The starting design is a nanobody directed at a SmpA/OmlA domain-containing lipoprotein from an Omnitrophica bacterium.

Target: MRRTLLIGLAVMCVAGCQTSKPLHVAAKDVRTAYVRQNPQLESPVKRAIRGGRVIPGMSKDDVEASWGEPYLRGGSRWEYRGWRNIYILFSGDRVTSVNFYSNL

Starting nanobody: QVQLQESGGGLVQPGGSLRLSCAASGDISGIDVMGWYRQAPGHQRELVAVKVGDDTPMYTESVKGRFTISRDNARKMVYLQMNSLKPEDTAVYYCNAWKYFDDGGFIGAILYWGQGTQVTVSS

Structure prediction before any mutation:
Amino acid sequence: MRRTLLIGLAVMCVAGCQTSKPLHVAAKDVRTAYVRQNPQLESPVKRAIRGGRVIPGMSKDDVEASWGEPYLRGGSRWEYRGWRNIYILFSGDRVTSVNFYSNL
Amino acid sequence: QVQLQESGGGLVQPGGSLRLSCAASGDISGIDVMGWYRQAPGHQRELVAVKVGDDTPMYTESVKGRFTISRDNARKMVYLQMNSLKPEDTAVYYCNAWKYFDDGGFIGAILYWGQGTQVTVSS
């Protein structure tokens, strides 16, 4: 199955109405505070959370600290939604992969 | 855009060693996260080891102390040294790379996979 990787242009209407936040990245202050409060985290995990990224091996709490609350929260699969859907797969409590699908 | 090719798999006895290699080619600029996964028959693909830039590698618990991931940026290679192999390590091993993007409120990653190399540990 071949999916074109569509990095679509997110066009938001901002002309005098309101500014929207990214739907799946937590605010920088929240990410920074979480990292400071969790010094036991491995270095690459701390760097990822500060940067608003998800990397393999992050816990569910680490993912939520980086990307905020998911739209759907399953046992082994979380879903984030926006103009495209992103799925995070877990083995136990640890991220194994991230996949995304275009909304048709 | 990015191609990953694994090599170094094979058949070994318990307690033996293998070194897997993964060569990256194509548009590899900006690839920062690379790792190894494995999949045994009837099981889901699982993370084995990951290297993020120059940071400390991370490993799944069952391979800590036995496996070592390393990266040669000049040669565009990532390696997995596997020591003290056990029958439970039998699987197809896949090289993986993550390329991140931010396109105005959508942050994600494009994942690239190799074709896999078989590792079989039999008594």
């Amino acid at each position: 199955m071949r999916r074109t990787l569509l990095i679509g242009l997110a066009v938001m209407c901002v002309a005098g109405c309101q500014t929207s936040k990214p739907l799946h990245v937590a605010a920088k202050d929240v990410r920074t505070a979480y990292v400071r409060q969790n010094p036991q985290l491995e270095s690459p995990v701390k760097r990822a959370i500060r940067g608003g990224r998800v990397i393999p091996g992050m816990s569910k709490d680490d993912v939520e600290a980086s990307w905020g609350e998911p739209y759907l929260r399953g046992g082994s699969r979380w879903e984030y939604r926006g103009w495209r859907n992103i799925y995070i797969l877990f083995s136990g409590d640890r991220v194994t992969s991230v996949n995304f699908y275009s909304n048709l | 855009q990015v191609q990953l090719q694994e090599s170094g798999g094979g058949l070994v006895q318990p307690g033996g060693s293998l070194r897997l290699s993964c060569a990256a080619s194509g548009d590899i600029s900006g690839i920062d996260v690379m790792g190894w996964y494995r999949q045994a028959p009837g099981h889901q693909r699982e993370l084995v080891a990951v290297k993020v830039g120059d940071d400390t590698p991370m490993y799944t618990e069952s391979v800590k102390g036995r496996f070592t991931i390393s990266r040669d940026n000049a040669r565009k290679m990532v390696y997995l040294q596997m020591n003290s192999l056990k029958p439970e390590d039998t699987a197809v091993y896949y090289c993986n790379a993550w390329k991140y993007f931010d396109d105005g409120g959508f942050i994600g990653a494009i994942l690239y996979w190799g074709q896999g190399t078989q590792v079989t540990v039999s008594s």

Residues are numbered sequentially along each chain, without an antibody scheme. All structures and outcomes here are computed predictions, unverified by measurement.

The binder's Val33, Leu47 and Val50 gather around target Pro56. In CDR2, Val52, Asp55 and Met58 meet the target's helical region around Pro44, with Asp55 also bonding to Ser43 and Arg47. Binder Asp32 and Tyr100 engage target Arg53, while Tyr37, Trp98, Phe101 and Leu111 lie along the target strand from Thr96 to Phe100. Each design is compared with the parent sequence, the best found so far.

Q: Do p.Val33Tyr, p.Asp55Lys, p.Trp98Met and p.Phe106Asp together enhance affinity, reduce it or leave it alone?

A: They sharply reduce predicted affinity. No reliable pose emerges, so explanations are tentative: Lys55 would face the like charge of target Arg47, and Tyr33 may crowd target Pro56.

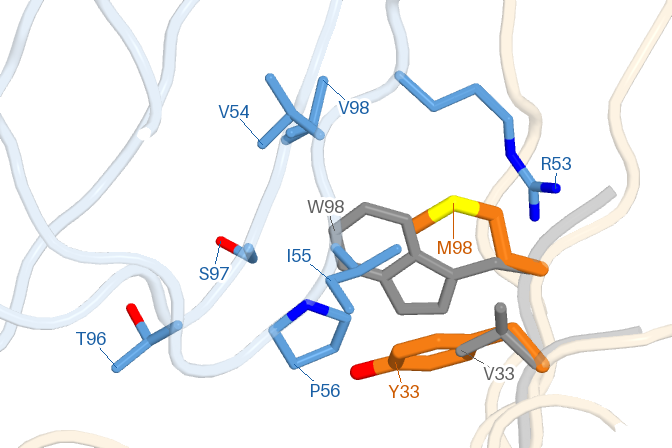
The changes p.Trp98Met and p.Val33Tyr are overlaid on the parent pose near target Pro56 and Val98, with old side chains gray, new ones orange and target residues blue. These views use one predicted model apiece and draw its polar contacts as dashes; some don't hold up in repeat predictions, and the text doesn't count them.

Q: Suppose p.Ile107Val and p.Leu111Asn enter CDR3. What happens to binding?

A: It likely improves, and this design becomes the parent sequence. Ile107 only grazed the target, whereas Val107 rests on Val25 and hydrogen-bonds through its backbone to His24. Asn111 keeps leucine's contact with target Ser97, and its amide adds a bond to the Val98 backbone. Binder Asp103 also pairs with target Arg84. Either change could be responsible.

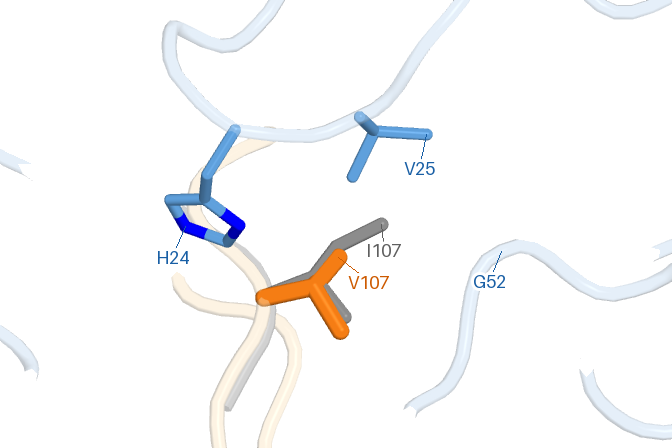
The change p.Ile107Val is shown beside target His24, Val25 and Gly52.

Q: Does binding rise after p.Gly30Asn?

A: No, predicted binding stays flat, and the change is dropped. Neither residue at this CDR1 position makes lasting contact with the target.

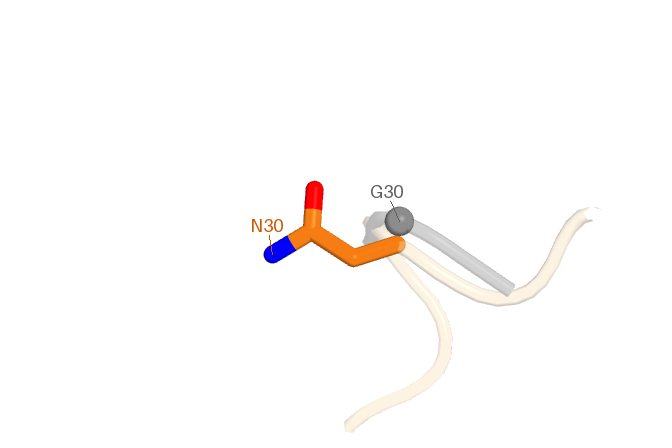
The change p.Gly30Asn is shown with no target residue close enough to draw.

Q: How would you categorise p.Val33Ile, in CDR1?

A: It is predicted to reduce affinity and is set aside. Isoleucine reaches target Ile55 as well as Pro56, but binder Asp55 stops packing against Arg47, and the salt bridge from Asp103 to target Arg84 disappears. Those losses may outweigh the added contact.

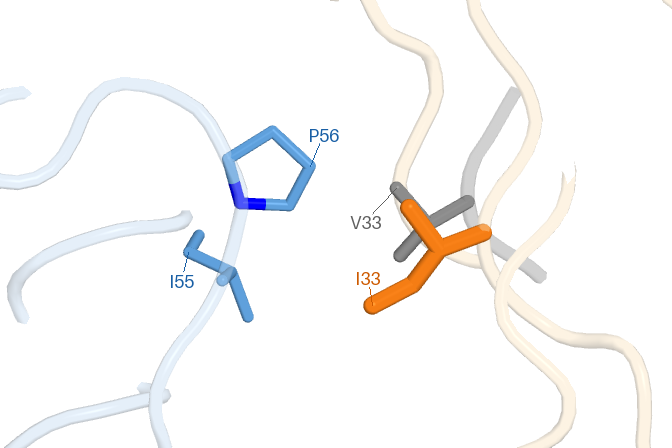
The change p.Val33Ile is shown against target Ile55 and Pro56.

Q: Suppose p.Val33Ile comes with p.Met58Leu, p.Trp98Gln and p.Tyr100Gln. What then?

A: Binding likely improves, giving a new parent sequence. Ile33 still meets target Pro56, and Leu58 keeps methionine's contacts with Glu42, Pro44 and Val45. Gln98 gives up most of tryptophan's broad packing. Gln100 retains the bond to the target's Val54 backbone and hydrogen-bonds to Arg53, where tyrosine only packed.

Elsewhere, binder Lys64 pairs with target Glu42 and Asn111 bonds to Asn99, although Val52 leaves Pro44 and Val107 loses its bond to His24. Since Ile33 alone was unfavorable, the gain presumably depends on its companions.

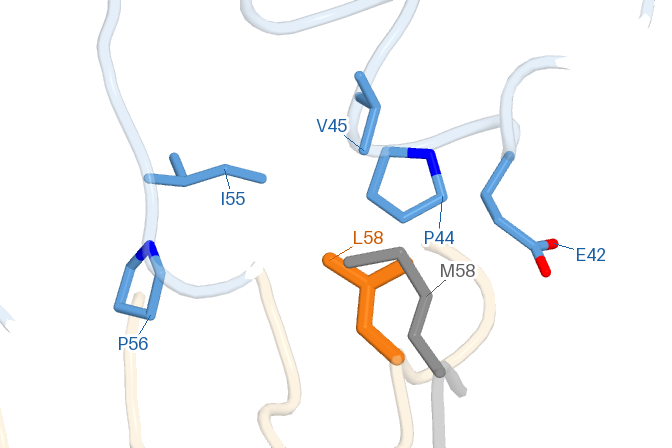
The change p.Met58Leu is shown beside target Glu42, Pro44 and Val45.

Q: Is binding stronger after p.Gly104Trp, in CDR3?

A: No, it is predicted to stay level, so the parent sequence stands. Glycine brushed target Lys21, and the large indole finds no consistent partner.

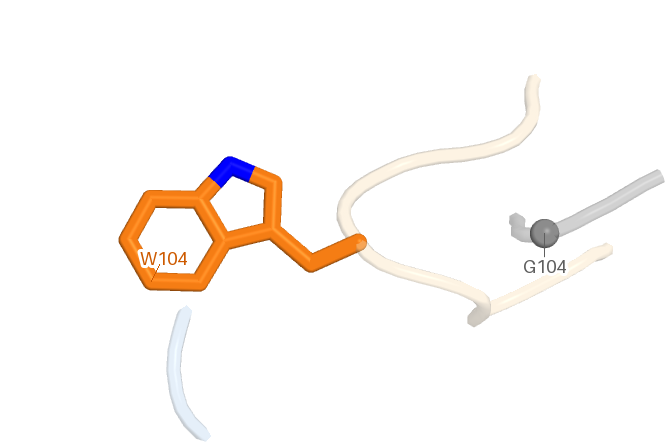
The change p.Gly104Trp is shown with the old binder laid onto the new pose and no target residue in range.

Q: Are p.Leu58Trp and p.Phe106Ile together affinity-enhancing, affinity-reducing or neutral?

A: They are predicted to be strongly affinity-reducing. The pose shifts, and Trp58 trades target Pro44 and Val45 for Gly57 and Arg94. Position 106 moves from target His24 and Ile86 to Arg53 and Trp67. Tryptophan may be too large for the spot leucine occupied.

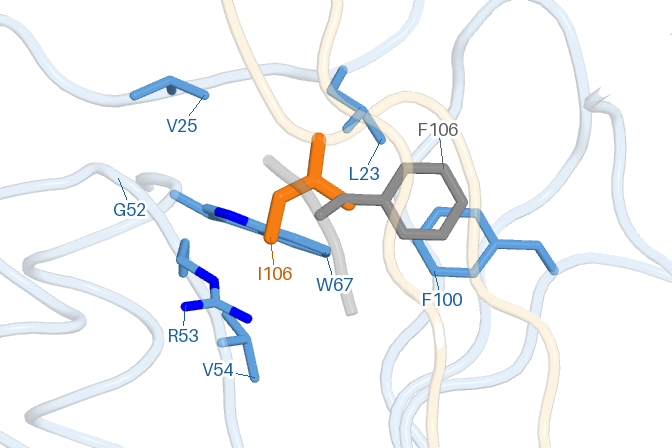
The change p.Phe106Ile is shown near target Arg53 and Trp67.

Q: What would p.Ala109Asp, in CDR3, do to binding?

A: Probably very little, and it is not kept. Alanine's contact with target Val98 goes, aspartate finds no replacement, and the pose shifts. The contacts do not explain why this costs so little.

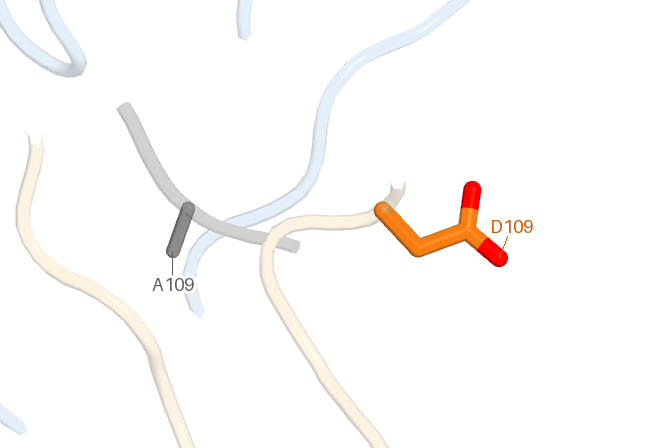
The change p.Ala109Asp is shown with the old binder laid onto the new pose and no target residue nearby.

Q: Does binding rise with p.Asp32Asn, p.Leu58Tyr, p.Gln100Phe and p.Phe106Ile?

A: No, predicted binding falls steeply, and the model cannot place the binder reliably. Asn32 lacks the charge that paired with target Arg53, and Phe100 lacks the amide that bonded to it. Tyr58 again puts a ring beside the target helix. Any of these could contribute.

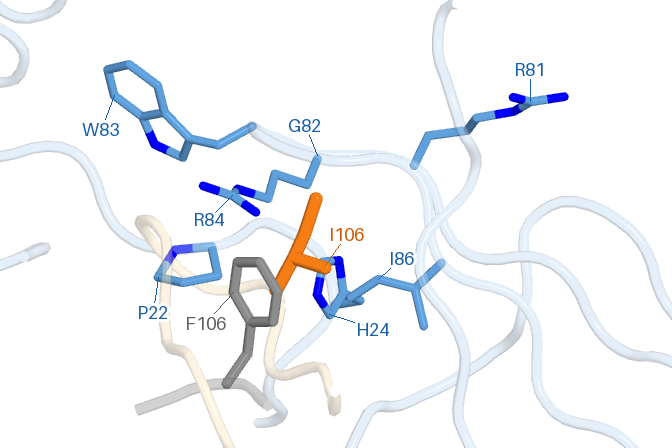
The change p.Phe106Ile is overlaid on the parent pose near target His24, Trp83 and Ile86.

Q: How would you classify p.Phe106Ile alone?

A: It is predicted to be affinity-neutral and is not retained. The side chain exchanges target His24 and Ile86 for Trp83 and Arg84. This tolerance suggests that the other changes drove the two earlier losses involving Ile106, and points to Trp58 in the first.

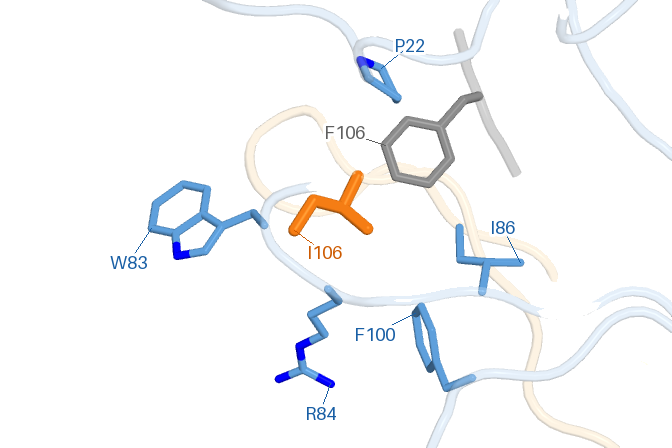
The change p.Phe106Ile is shown near target Trp83 and Arg84, with the old binder laid onto the new pose.

Q: Suppose CDR2 receives p.Asp55Glu. How does binding respond?

A: It probably weakens. Glutamate preserves the hydrogen bond to target Ser43 and the salt bridge to Arg47, but its packing moves from Ser43 toward Arg47. The shorter aspartate may fit this helix more snugly, with less flexibility to give up.

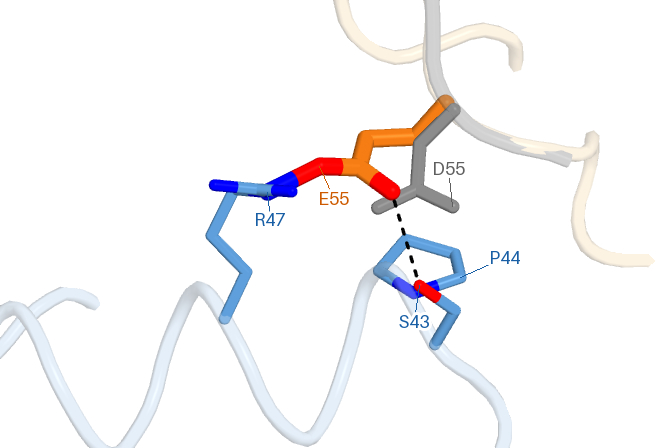
The change p.Asp55Glu is shown against target Ser43, Pro44 and Arg47.

Q: Does binding rise after p.Phe106Thr?

A: Yes, predicted binding rises, and Thr106 joins the parent sequence. Phenylalanine lay against target His24 and Ile86. Threonine sits against Trp67, while its backbone hydrogen-bonds to His24 and to the backbone of Gly52. A small polar side chain may let the loop settle closer.

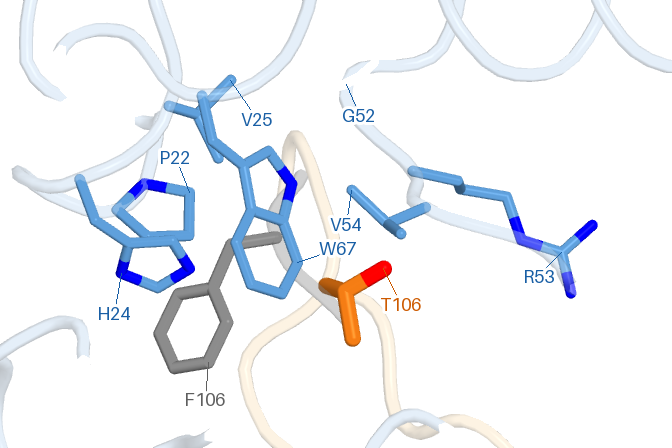
The change p.Phe106Thr is shown among target His24, Gly52 and Trp67.

Q: Which category fits p.Val50Thr, p.Thr56Ile, p.Leu58Tyr and p.Gly105Phe together?

A: They greatly reduce predicted affinity, leaving no dependable pose. Thr50 would bring a hydroxyl to the nonpolar contact with target Pro56, and Tyr58 repeats the aromatic substitution. Ile56 and Phe105 add bulk where the binder only skimmed the target. The individual effects cannot be separated.

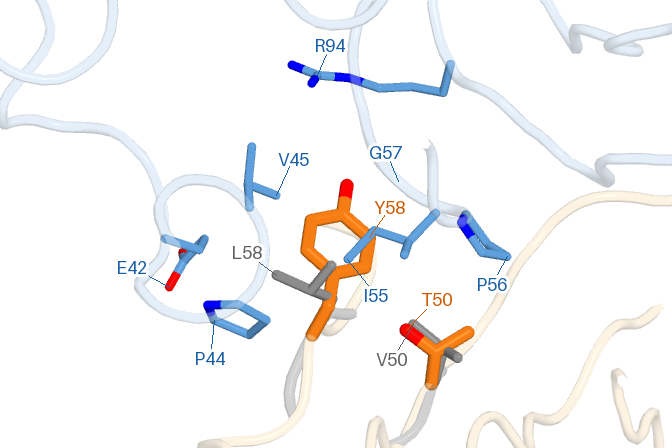
The changes p.Leu58Tyr and p.Val50Thr are shown near target Pro44, Val45 and Pro56.

Q: What happens to binding if p.Asp32Glu and p.Thr56Asp are introduced?

A: It probably weakens a great deal. Glu32 still pairs with target Arg53, and position 56 remains peripheral. However, binder Asp55 loses its hold on target Ser43, and Thr106 its bond to Gly52. A second acid beside Asp55 may disturb CDR2, though neither change is tested alone.

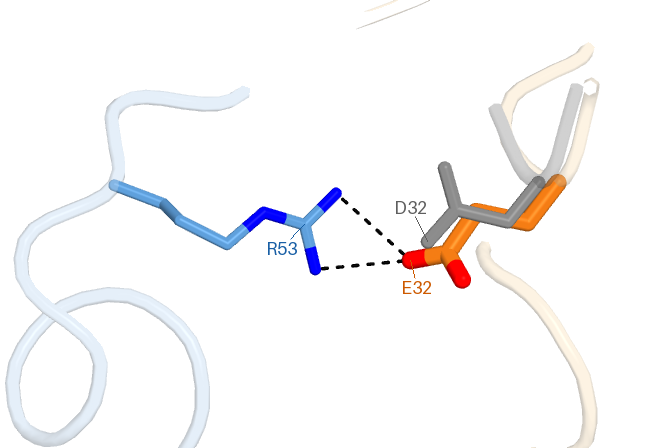
The change p.Asp32Glu is shown with target Arg53.

Q: Does p.Ile110Met raise binding?

A: No, the prediction is essentially unchanged, and Ile110 stays. Neither side chain at this CDR3 position steadily engages the target.

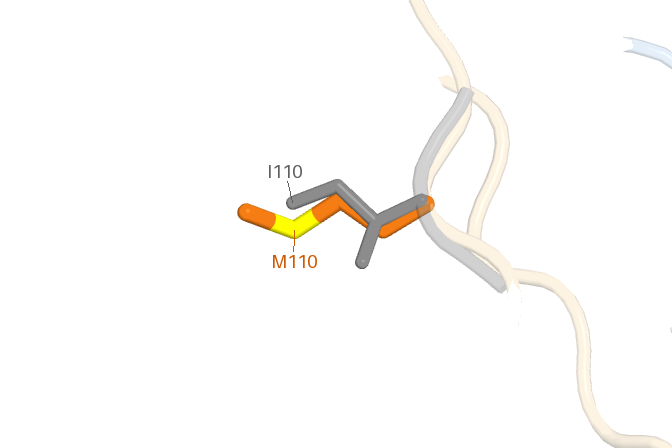
The change p.Ile110Met is shown with no target residue close enough to draw.

Q: How would you categorise p.Phe101Tyr, p.Thr106Val, p.Val107Ala and p.Gly108Pro together?

A: They are predicted to reduce affinity. The pose shifts, and Val106 lacks threonine's backbone bonds and its contact with target Trp67. Ala107 leaves target Pro22, and binder Gln100 loses its bond to Arg53. Pro108 gains packing on target Phe100 and Tyr101 grazes Gln18 and Thr19, apparently too little to compensate.

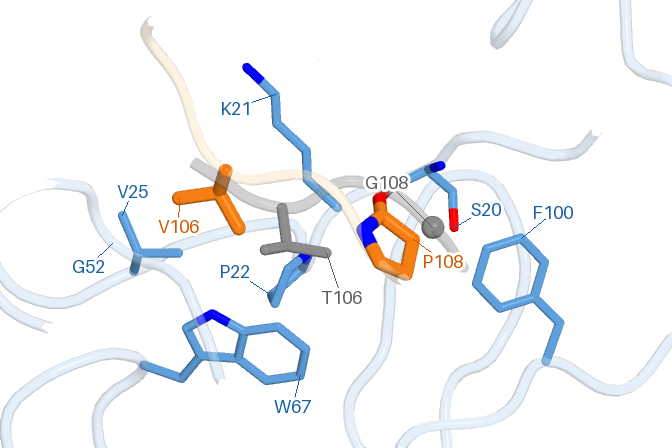
The changes p.Thr106Val and p.Gly108Pro are shown near target Val25, Trp67 and Phe100, with the old binder laid onto the new pose.

The best design carries p.Val33Ile, p.Met58Leu, p.Trp98Gln, p.Tyr100Gln, p.Phe106Thr, p.Ile107Val and p.Leu111Asn. It is predicted to bind far better than the start, with a confidently modelled interface.

Final nanobody: QVQLQESGGGLVQPGGSLRLSCAASGDISGIDIMGWYRQAPGHQRELVAVKVGDDTPLYTESVKGRFTISRDNARKMVYLQMNSLKPEDTAVYYCNAQKQFDDGGTVGAINYWGQGTQVTVSS

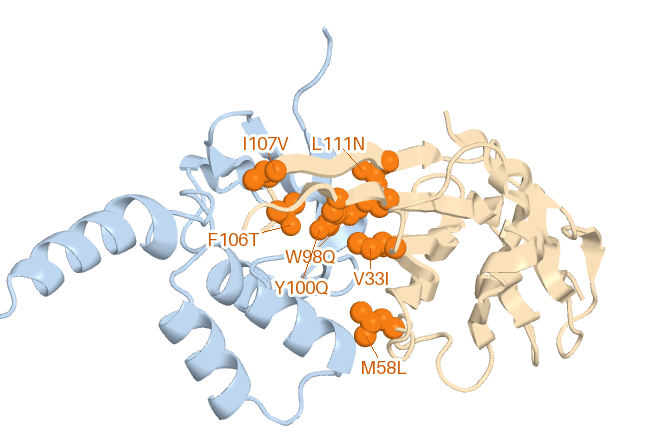
The final complex shows the target in pale blue, the binder in pale orange and the changed side chains as orange spheres.

For this target, the predictions favor aliphatic packing bordered by polar bonds. Binder positions 33, 47 and 50 surround target Pro56 with nonpolar side chains, and Leu58 covers Pro44 and Val45. Binder Asp55 pairs with target Arg47 and Lys64 with Glu42, while Asp32, Gln100 and Asp102 converge on Arg53. Binder Tyr37 and Asn111 hydrogen-bond to the target strand's backbone, and a small polar Thr106 suits the site by target His24, Gly52 and Trp67.

The predictions argue against lengthening binder Asp55 and, less directly because these changes came in groups, against reversing its charge, placing an acid beside it, putting aromatics at 58 or removing the polar partners of target Arg53. The changes tried at binder positions 30, 104, 109 and 110 offer little.